# Mutants of a nanobody designed against a Krasilnikovia cinnamomea ferredoxin subunit

The target is the nitrite reductase/ring-hydroxylating ferredoxin subunit of Krasilnikovia cinnamomea.

Target sequence: MLGACSDGDLDADPTETAPSVTDPPAPVATSERPPTPLTTTDEVPVGGGVVVADVLVVQPTAGRFHAFSAVCPHQGGPVRPPINGMMTCSWHNSRFRDGDGTLLSGPARTGLRRIPLRIDGKKILMP

Starting nanobody, numbered sequentially along the chain: EVQLVESGGGLVQAGGSLRLSCVASGIDIGDSLMAWYRQPPGNERDWVATIGVYSTGYADSVKGRFTVSRDNAKNTLYLQMNSLEPEDTATYYCWDWDRDIWGQGTLVTVSS

A model of the two together, with the target as the first chain:
């Protein structure tokens, strides 16, 4: 169930949802910040995740995607995709909640850094 | 003062190989999300590869042929390109995603 009961909603920040269909298109490519592909929605298991270029992309419930830095805030170890709702660092077993990256246990002192996503059809991108 | 500088481009026959380098100065790229993009003549920039500290990602069109790597002691990002095809002809750019800094590009021409 949820950590600290109550009003911390399972998804705490709806303003971080994917951009609406009215978002402006990417500008001309010569000097702009292009969206960077990570993976596709089909490749991210429900209840699981994938790691691409140290970005951990997860799907805690069907159709709901989040991304985090896969670099543990403790000493920089690699964080594995979630099992049973928890992402775990390989070095010292710090554990983080898959829905929001909050610290659950271990020697880390903070949660994982959230990485922004944009979903375009089946493509999952960093803006 | 802060720059990314690509080199290693040139003319190569199809099936050949090249290694591109991207040397950073004025910043340390050792923990940055870095990327290679390419711009074919008359087209938009296309993503090629991304590299973090532990892992990478590749465009489907280059998977198995291109390898991104870095040498932190030299503050340099590499792109090893094997089995080159004419469709790989483009100007190749390195990009520090975290800092939003681009190099000036190096031209690769693959002849058939």
């Amino acid at each position: 169930m949820l950590g600290a009961c109550s009003d911390g909603d399972l998804d705490a920040d709806p303003t971080e949802t994917a951009p609406s269909v009215t978002d402006p298109p990417a500008p001309v490519a010569t000097s702009e910040r292009p969206p960077t592909p990570l993976t596709t929605t089909d490749e991210v298991p429900v209840g699981g995740g994938v790691v691409v270029a140290d970005v951990l992309v997860v799907q805690p419930t069907a159709g709901r995607f989040h991304a985090f830095s896969a670099v543990c805030p403790h000493q920089g170890g690699p964080v594995r995709p979630p099992i049973n709702g928890m992402m775990t660092c390989s070095w010292h077993n710090s554990r983080f909640r898959d829905g929001d990256g909050t610290l659950l246990s271990g020697p880390a002192r903070t949660g994982l850094r959230r990485i922004p996503l944009r979903i375009d059809g089946k493509k999952i991108l960093m803006p | 003062e802060v720059q990314l500088v690509e080199s290693g481009g040139g003319l190569v026959q199809a099936g050949g190989s090249l290694r591109l380098s991207c040397v950073a100065s004025g910043i340390d790229i050792g923990d940055s999300l870095m990327a290679w993009y390419r711009q074919p003549p008359g087209n938009e920039r296309d993503w090629v590869a991304t590299i973090g500290v532990y892992s990478t990602g590749y465009a489907d069109s280059v998977k198995g042929r291109f390898t991104v790597s870095r040498d932190n002691a030299k503050n340099t990002l590499y792109l090893q390109m094997n089995s080159l095809e004419p469709e790989d002809t483009a100007t190749y750019y390195c990009w520090d995603w975290d800092r939003d800094i681009w190099g000036q590009g190096t031209l690769v021409t693959v002849s058939s």

All structures and effects described come from computational prediction rather than measurement and may not reflect real binding.

1. Y54L replaces a CDR2 tyrosine that lies against target D54, G77 and P78 and hydrogen-bonds to target D54 and the G76 backbone. It leaves the predicted hold on the target much looser than that of the parent sequence, here the starting nanobody. No reliable binding geometry emerges. A short, branched side chain may fit this loop surface poorly.

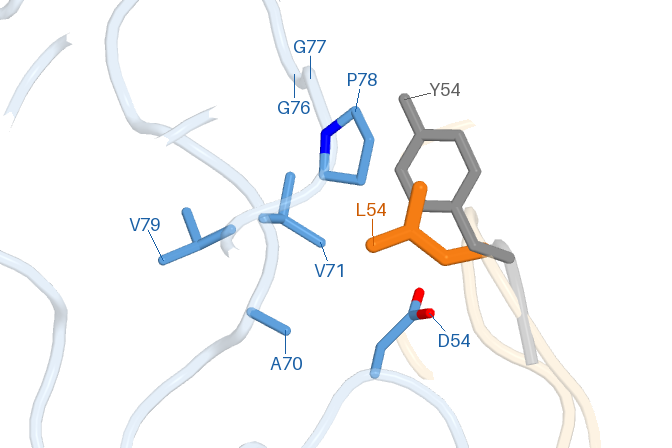
Y54L near target D54, G76, G77 and P78, with the old side chain in gray, the new one in orange and target residues in blue. Only one of the repeated predictions is pictured each time, with dashes for its possible hydrogen bonds; some don't hold up in repeat predictions, and the text doesn't count them.

2. D31F/L33Y alters CDR1, where D31 has no steady target contact and L33 rests on target M126. The mutant is predicted to bind far less well than the parent sequence. Its placement is uncertain, and the loss cannot be assigned to either aromatic residue.

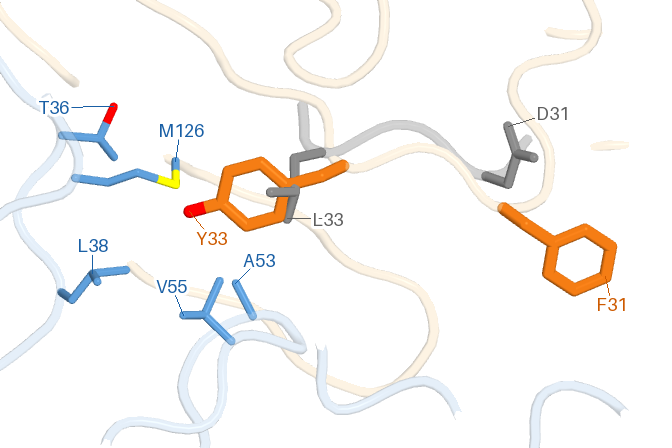
D31F/L33Y with target A53, V55 and M126.

3. L33M alone changes the binder leucine that meets target M126. Calculations indicate that it disfavors complex formation relative to the parent sequence. The methionine keeps that contact and reaches target V55, so the contacts do not explain the decline.

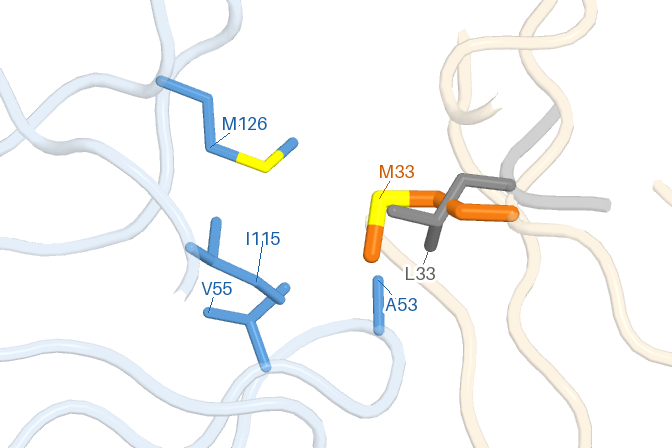
L33M with target V55, I115 and M126.

4. T50R replaces a CDR2 threonine that sits against target A53. Predicted affinity is lower than that of the parent sequence, and the complex is poorly defined. A long, charged side chain probably lacks room there.

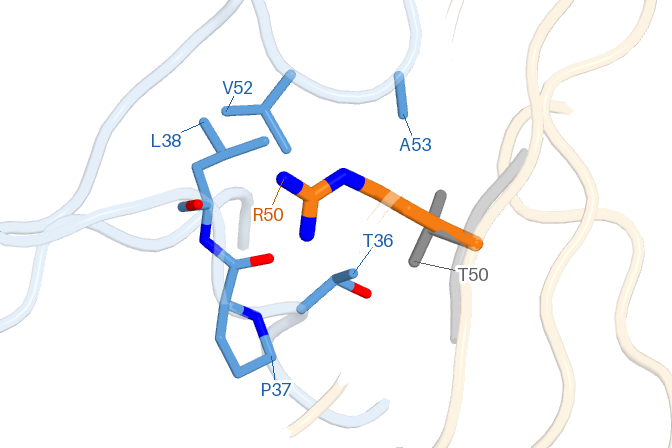
T50R, overlaid on the parent complex, with target T36, V52 and A53.

5. L33G/G52A removes the CDR1 side chain touching target M126 and adds a methyl group to CDR2 G52, which grazes target A53 and D54. The modelled grip is much weaker than the parent's, with no dependable arrangement of the chains. Lost hydrophobic contact, crowding at binder position 52, or both could be responsible.

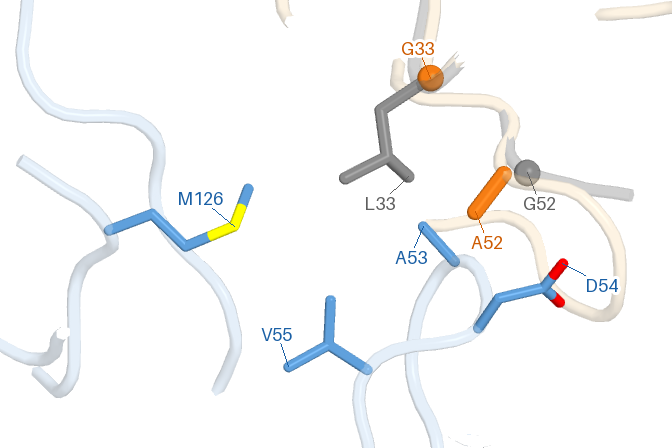
L33G/G52A, overlaid on the parent complex, with target A53, D54 and M126.

6. V53K/W95Y changes CDR2 V53, whose backbone hydrogen-bonds to target D54, and CDR3 W95, which contacts target R33 and P34. The mutant underperforms the parent sequence in predicted binding. K53 keeps the backbone bond, touches target V71 and bonds to the target G76 backbone, while Y95 hydrogen-bonds to target R33 but leaves P34. Neighboring contacts rearrange, and binder W97 loses its backbone bond to target R33. This disturbance may outweigh the gains, though the mutations are not separated.

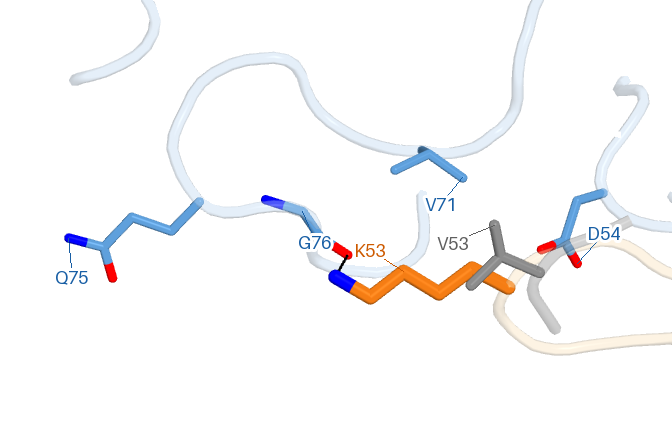
V53K with target D54, V71 and G76.

7. G52A/Y54V alters the CDR2 glycine beside target A53 and D54 and the tyrosine covering target G77 and P78. The pair is computed to strongly disfavor the complex relative to the parent sequence, and no clear binding mode results. Valine may be too short for the loop, and alanine may crowd the target.

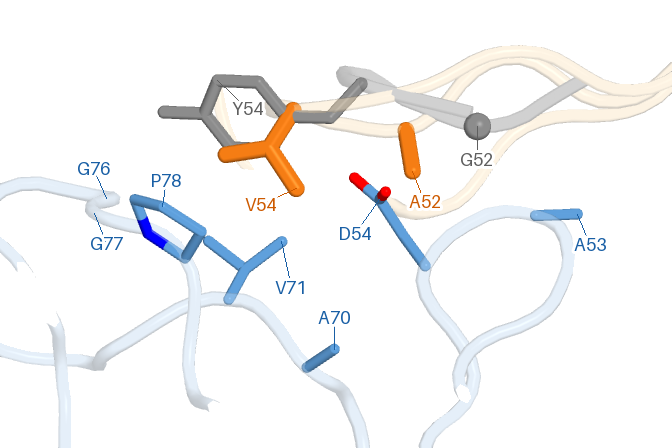
G52A/Y54V with target A53, D54, G77 and P78.

8. G57S adds a side chain to a CDR2 residue in marginal contact with target V52 and A53. Expected affinity is higher than the parent's, and the mutant becomes the new parent sequence. The contact remains marginal and does not explain the gain. Serine may steady the binder backbone, being less flexible than glycine.

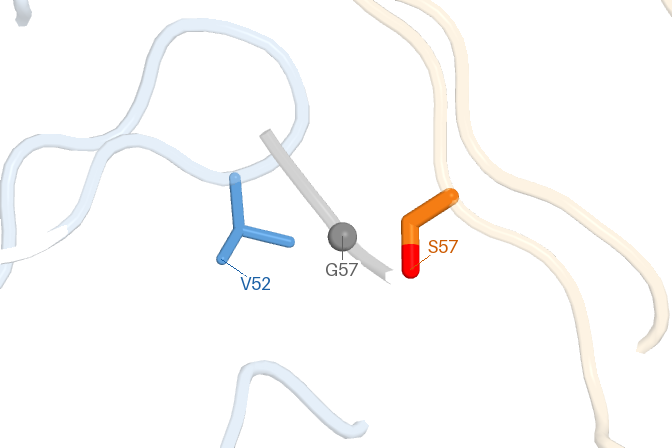
G57S beside target V52.

9. L33Y/D100Q replaces the CDR1 leucine on target M126 and a CDR3 aspartate that forms a salt bridge with target R33. The predicted hold is tighter than the parent's, and both mutations are carried forward. Y33 spans target D54, V55 and M126 and hydrogen-bonds to the D54 backbone, while Q100 only brushes target R33. The binder settles into an adjusted position, with its Y37 reaching target R33 and its W97 reaching target P116, at the cost of some contacts along target R33 to P35.

Tyrosine plausibly suits the site by pairing a ring for the hydrophobic residues with a hydroxyl for the backbone. However, L33Y also occurs in mutant 2, so any benefit depends on context, and neither mutation is isolated.

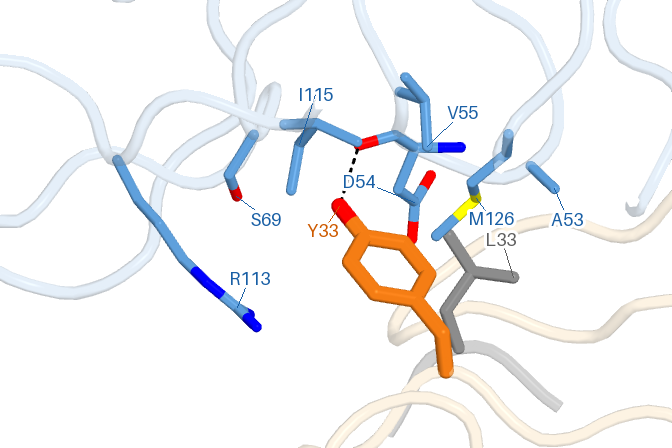
L33Y with target D54, V55 and M126.

10. D98Q changes a CDR3 aspartate that, in the current parent sequence, forms a salt bridge with target R113. The mutant falls far short of the parent in modelled binding. Glutamine makes only faint contact with the arginine, which suggests that the negative charge is important.

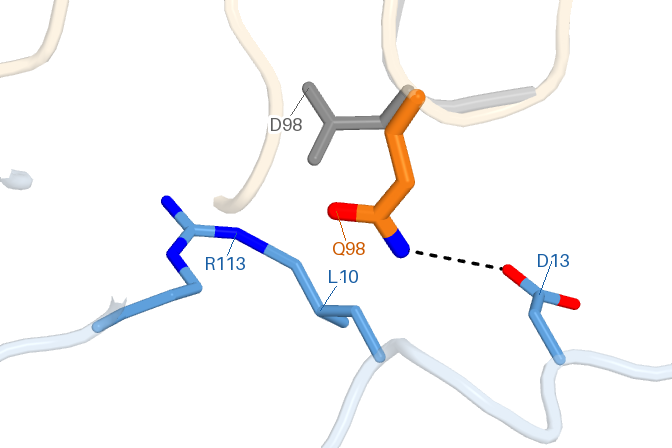
D98Q, with the parent binder overlaid on the new complex, near target L10, D13 and R113.

11. Y54L/D98L replaces the binder tyrosine at target D54 and G76 and the aspartate paired with target R113. Calculations show complex formation to be much less favorable than for the parent sequence. L54 contacts target D54, V71 and P78, and binder Y33 gains target I115, but the G76 hydrogen bond and the salt bridge are gone. Both binder positions have already proved sensitive in single mutants, so either change could contribute.

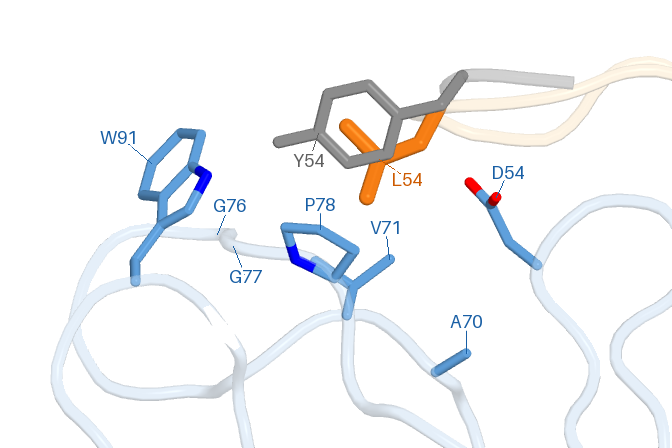
Y54L with target D54, V71 and P78.

12. Y54F/D98L removes the hydroxyl from the binder tyrosine that bonds to the target G76 backbone, along with the charge facing target R113. Predicted affinity is far below the parent's. F54 lies across target D54, G76, G77, P78 and W91, while L98 scarcely meets R113. Broad ring contact apparently cannot make up for the lost polar interactions.

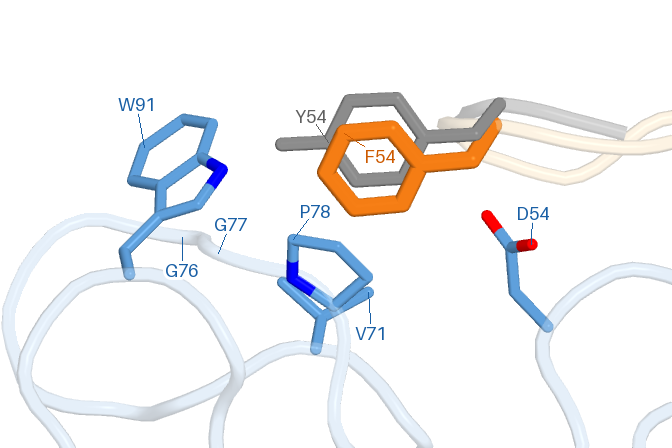
Y54F with target G76, G77, P78 and W91.

13. Y33W/S55D changes binder Y33, which spans target D54, V55 and M126, and CDR2 S55, which hydrogen-bonds to the side chain and backbone of target D54. The computed hold is looser than the parent's. The binder docks differently, with W33 against target P35, P37, D120, K123 and L125, and D55 paired with target R118 but close to the like-charged D120. Repulsion from target D54 or the larger ring may displace it from its former position.

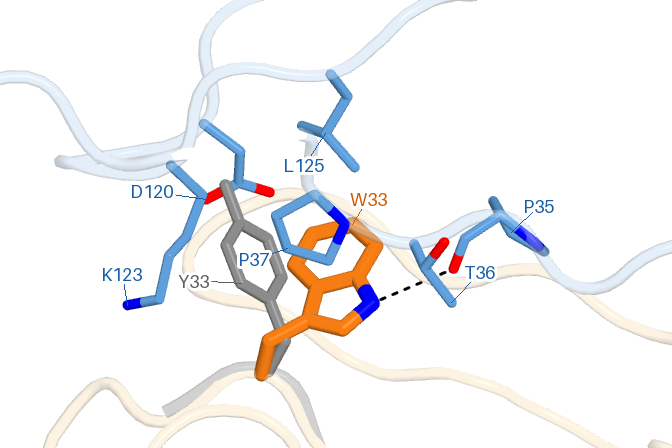
Y33W, with the parent binder overlaid on the new complex, near target P35, P37 and L125.

14. G52H puts a ring on the binder glycine that skims target A53 and D54. The mutant is expected to bind much more weakly than the parent sequence, and its position is unresolved. CDR2 probably passes too close to the target here to admit a side chain.

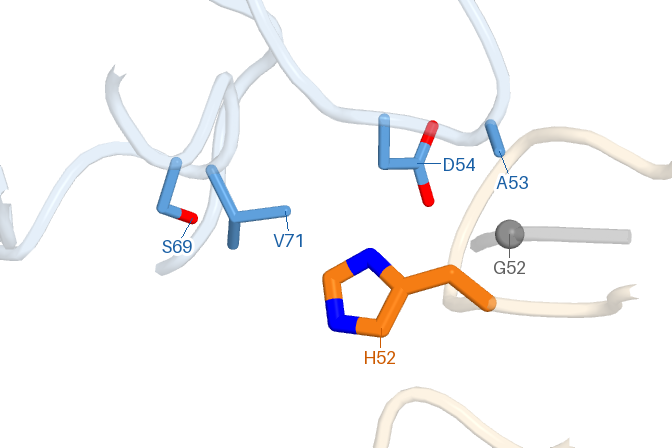
G52H with target A53, D54, S69 and V71.

15. Y54S/S57N alters the CDR2 tyrosine at target D54 and G76 and the serine lightly touching target V52 and A53. The pair strongly disfavors the modelled complex relative to the parent sequence. The binder adopts another orientation, with S54 hydrogen-bonded to target D120 and N57 against target P35. Serine may be too small to anchor CDR2, although S57N could contribute.

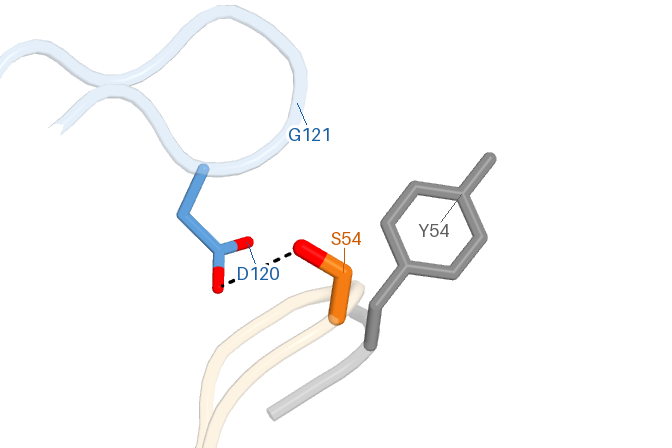
Y54S, with the parent binder overlaid on the new complex, near target D120 and G121.

16. G52K introduces a positive charge at the binder glycine next to target A53 and the acidic D54. Computed affinity is much lower than the parent's, and no trustworthy complex forms. As with alanine and histidine, a need for glycine's small size or backbone freedom is the likely cause.

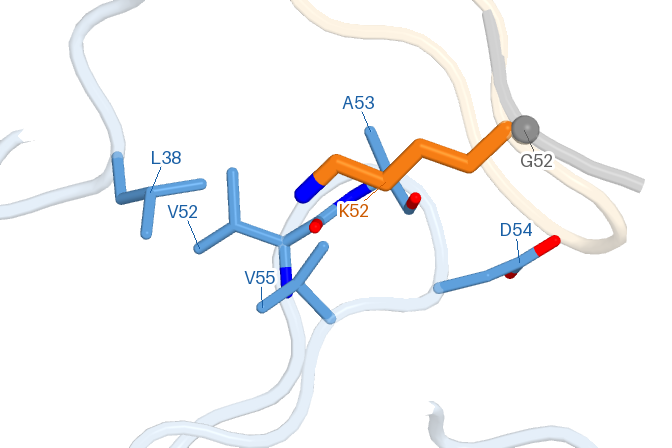
G52K, overlaid on the parent complex, with target V52, A53 and D54.

17. T50A/D98S trims the binder threonine now touching target T36 and A53 and neutralizes the aspartate paired with target R113. The predicted grip is far looser than the parent's, and the docking is uncertain. Loss of the charge could suffice, as in mutant 10, so the effect of T50A is unknown.

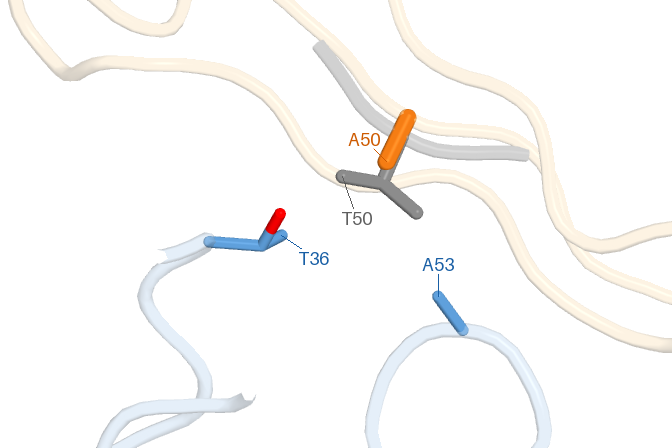
T50A, overlaid on the parent complex, with target T36 and A53.

18. Y54M/T56A replaces the CDR2 tyrosine at target D54 and G76 and a threonine at the fringe of target A53. The mutant outperforms the parent sequence in predicted binding and takes its place. M54 keeps the backbone bond to target D54 and contacts D54, V71 and P78, but loses the G76 bond. A56 stays peripheral, and binder Y33 gains target I115.

A flexible, unbranched side chain may fit this patch well, and the G76 bond appears dispensable. Yet leucine makes the same contacts in mutant 11, so contacts alone do not explain the gain, and T56A may share in it.

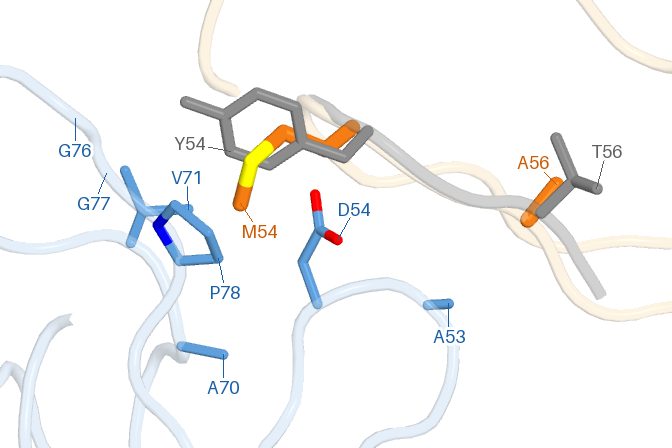
Y54M/T56A with target A53, D54, V71 and P78.

19. S55R replaces the CDR2 serine hydrogen-bonded to target D54. Calculations indicate that it is roughly neutral toward complex formation, and the parent sequence is retained. R55 forms a salt bridge with target D54 and touches A53, but the binder moves and its M54 loses side-chain contact with target D54 and V71. The gain and loss probably cancel.

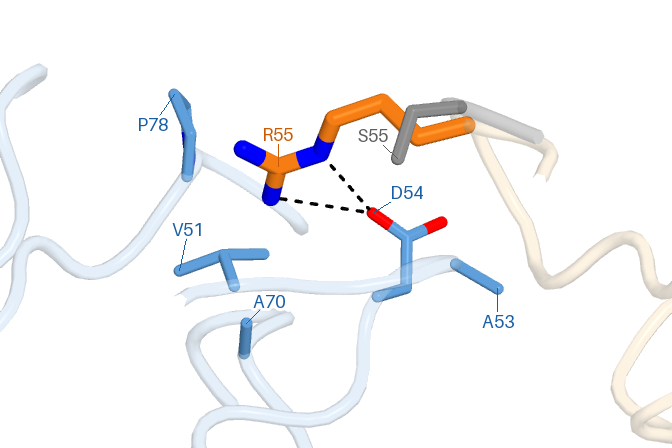
S55R with target A53, D54 and P78.

The best design overall is mutant 18, which carries L33Y/Y54M/T56A/G57S/D100Q. It has a confidently modelled interface and is predicted to bind far better than the starting nanobody.

Final sequence: EVQLVESGGGLVQAGGSLRLSCVASGIDIGDSYMAWYRQPPGNERDWVATIGVMSASYADSVKGRFTVSRDNAKNTLYLQMNSLEPEDTATYYCWDWDRQIWGQGTLVTVSS

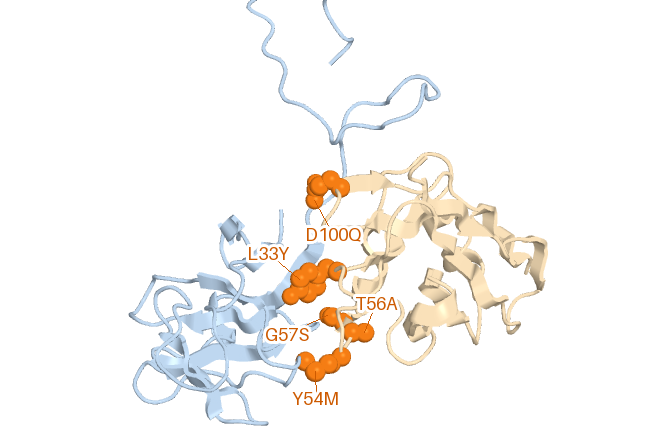
The final complex, with the target in pale blue, the binder in pale orange and side chains that differ from the start as orange spheres.

The predictions favor a binder that surrounds target D54 with hydrogen bonds, from the backbone of binder residues 53 to 55 and from serine at 55, where arginine does about as well. They favor tyrosine at binder position 33, over target V55, I115 and M126, and methionine at 54, against target V71 and P78, each supported only alongside its partner mutation, D100Q or T56A. Serine is preferred to glycine at binder position 57. Binder Y37, W47, W95 and W102 supply aromatic contacts along target R33 to P37, and binder W97 covers target P116 and M126.

The clearest preferences are for glycine at binder position 52 and for an acidic residue at 98, facing target R113, whereas the salt bridge from binder position 100 to target R33 can be given up. The predictions argue against any side chain at binder position 52, a neutral residue at 98, arginine in place of threonine at 50, and leucine at 54. Less certainly, they also disfavor small residues at binder position 54 and a negative charge at 55, next to target D54.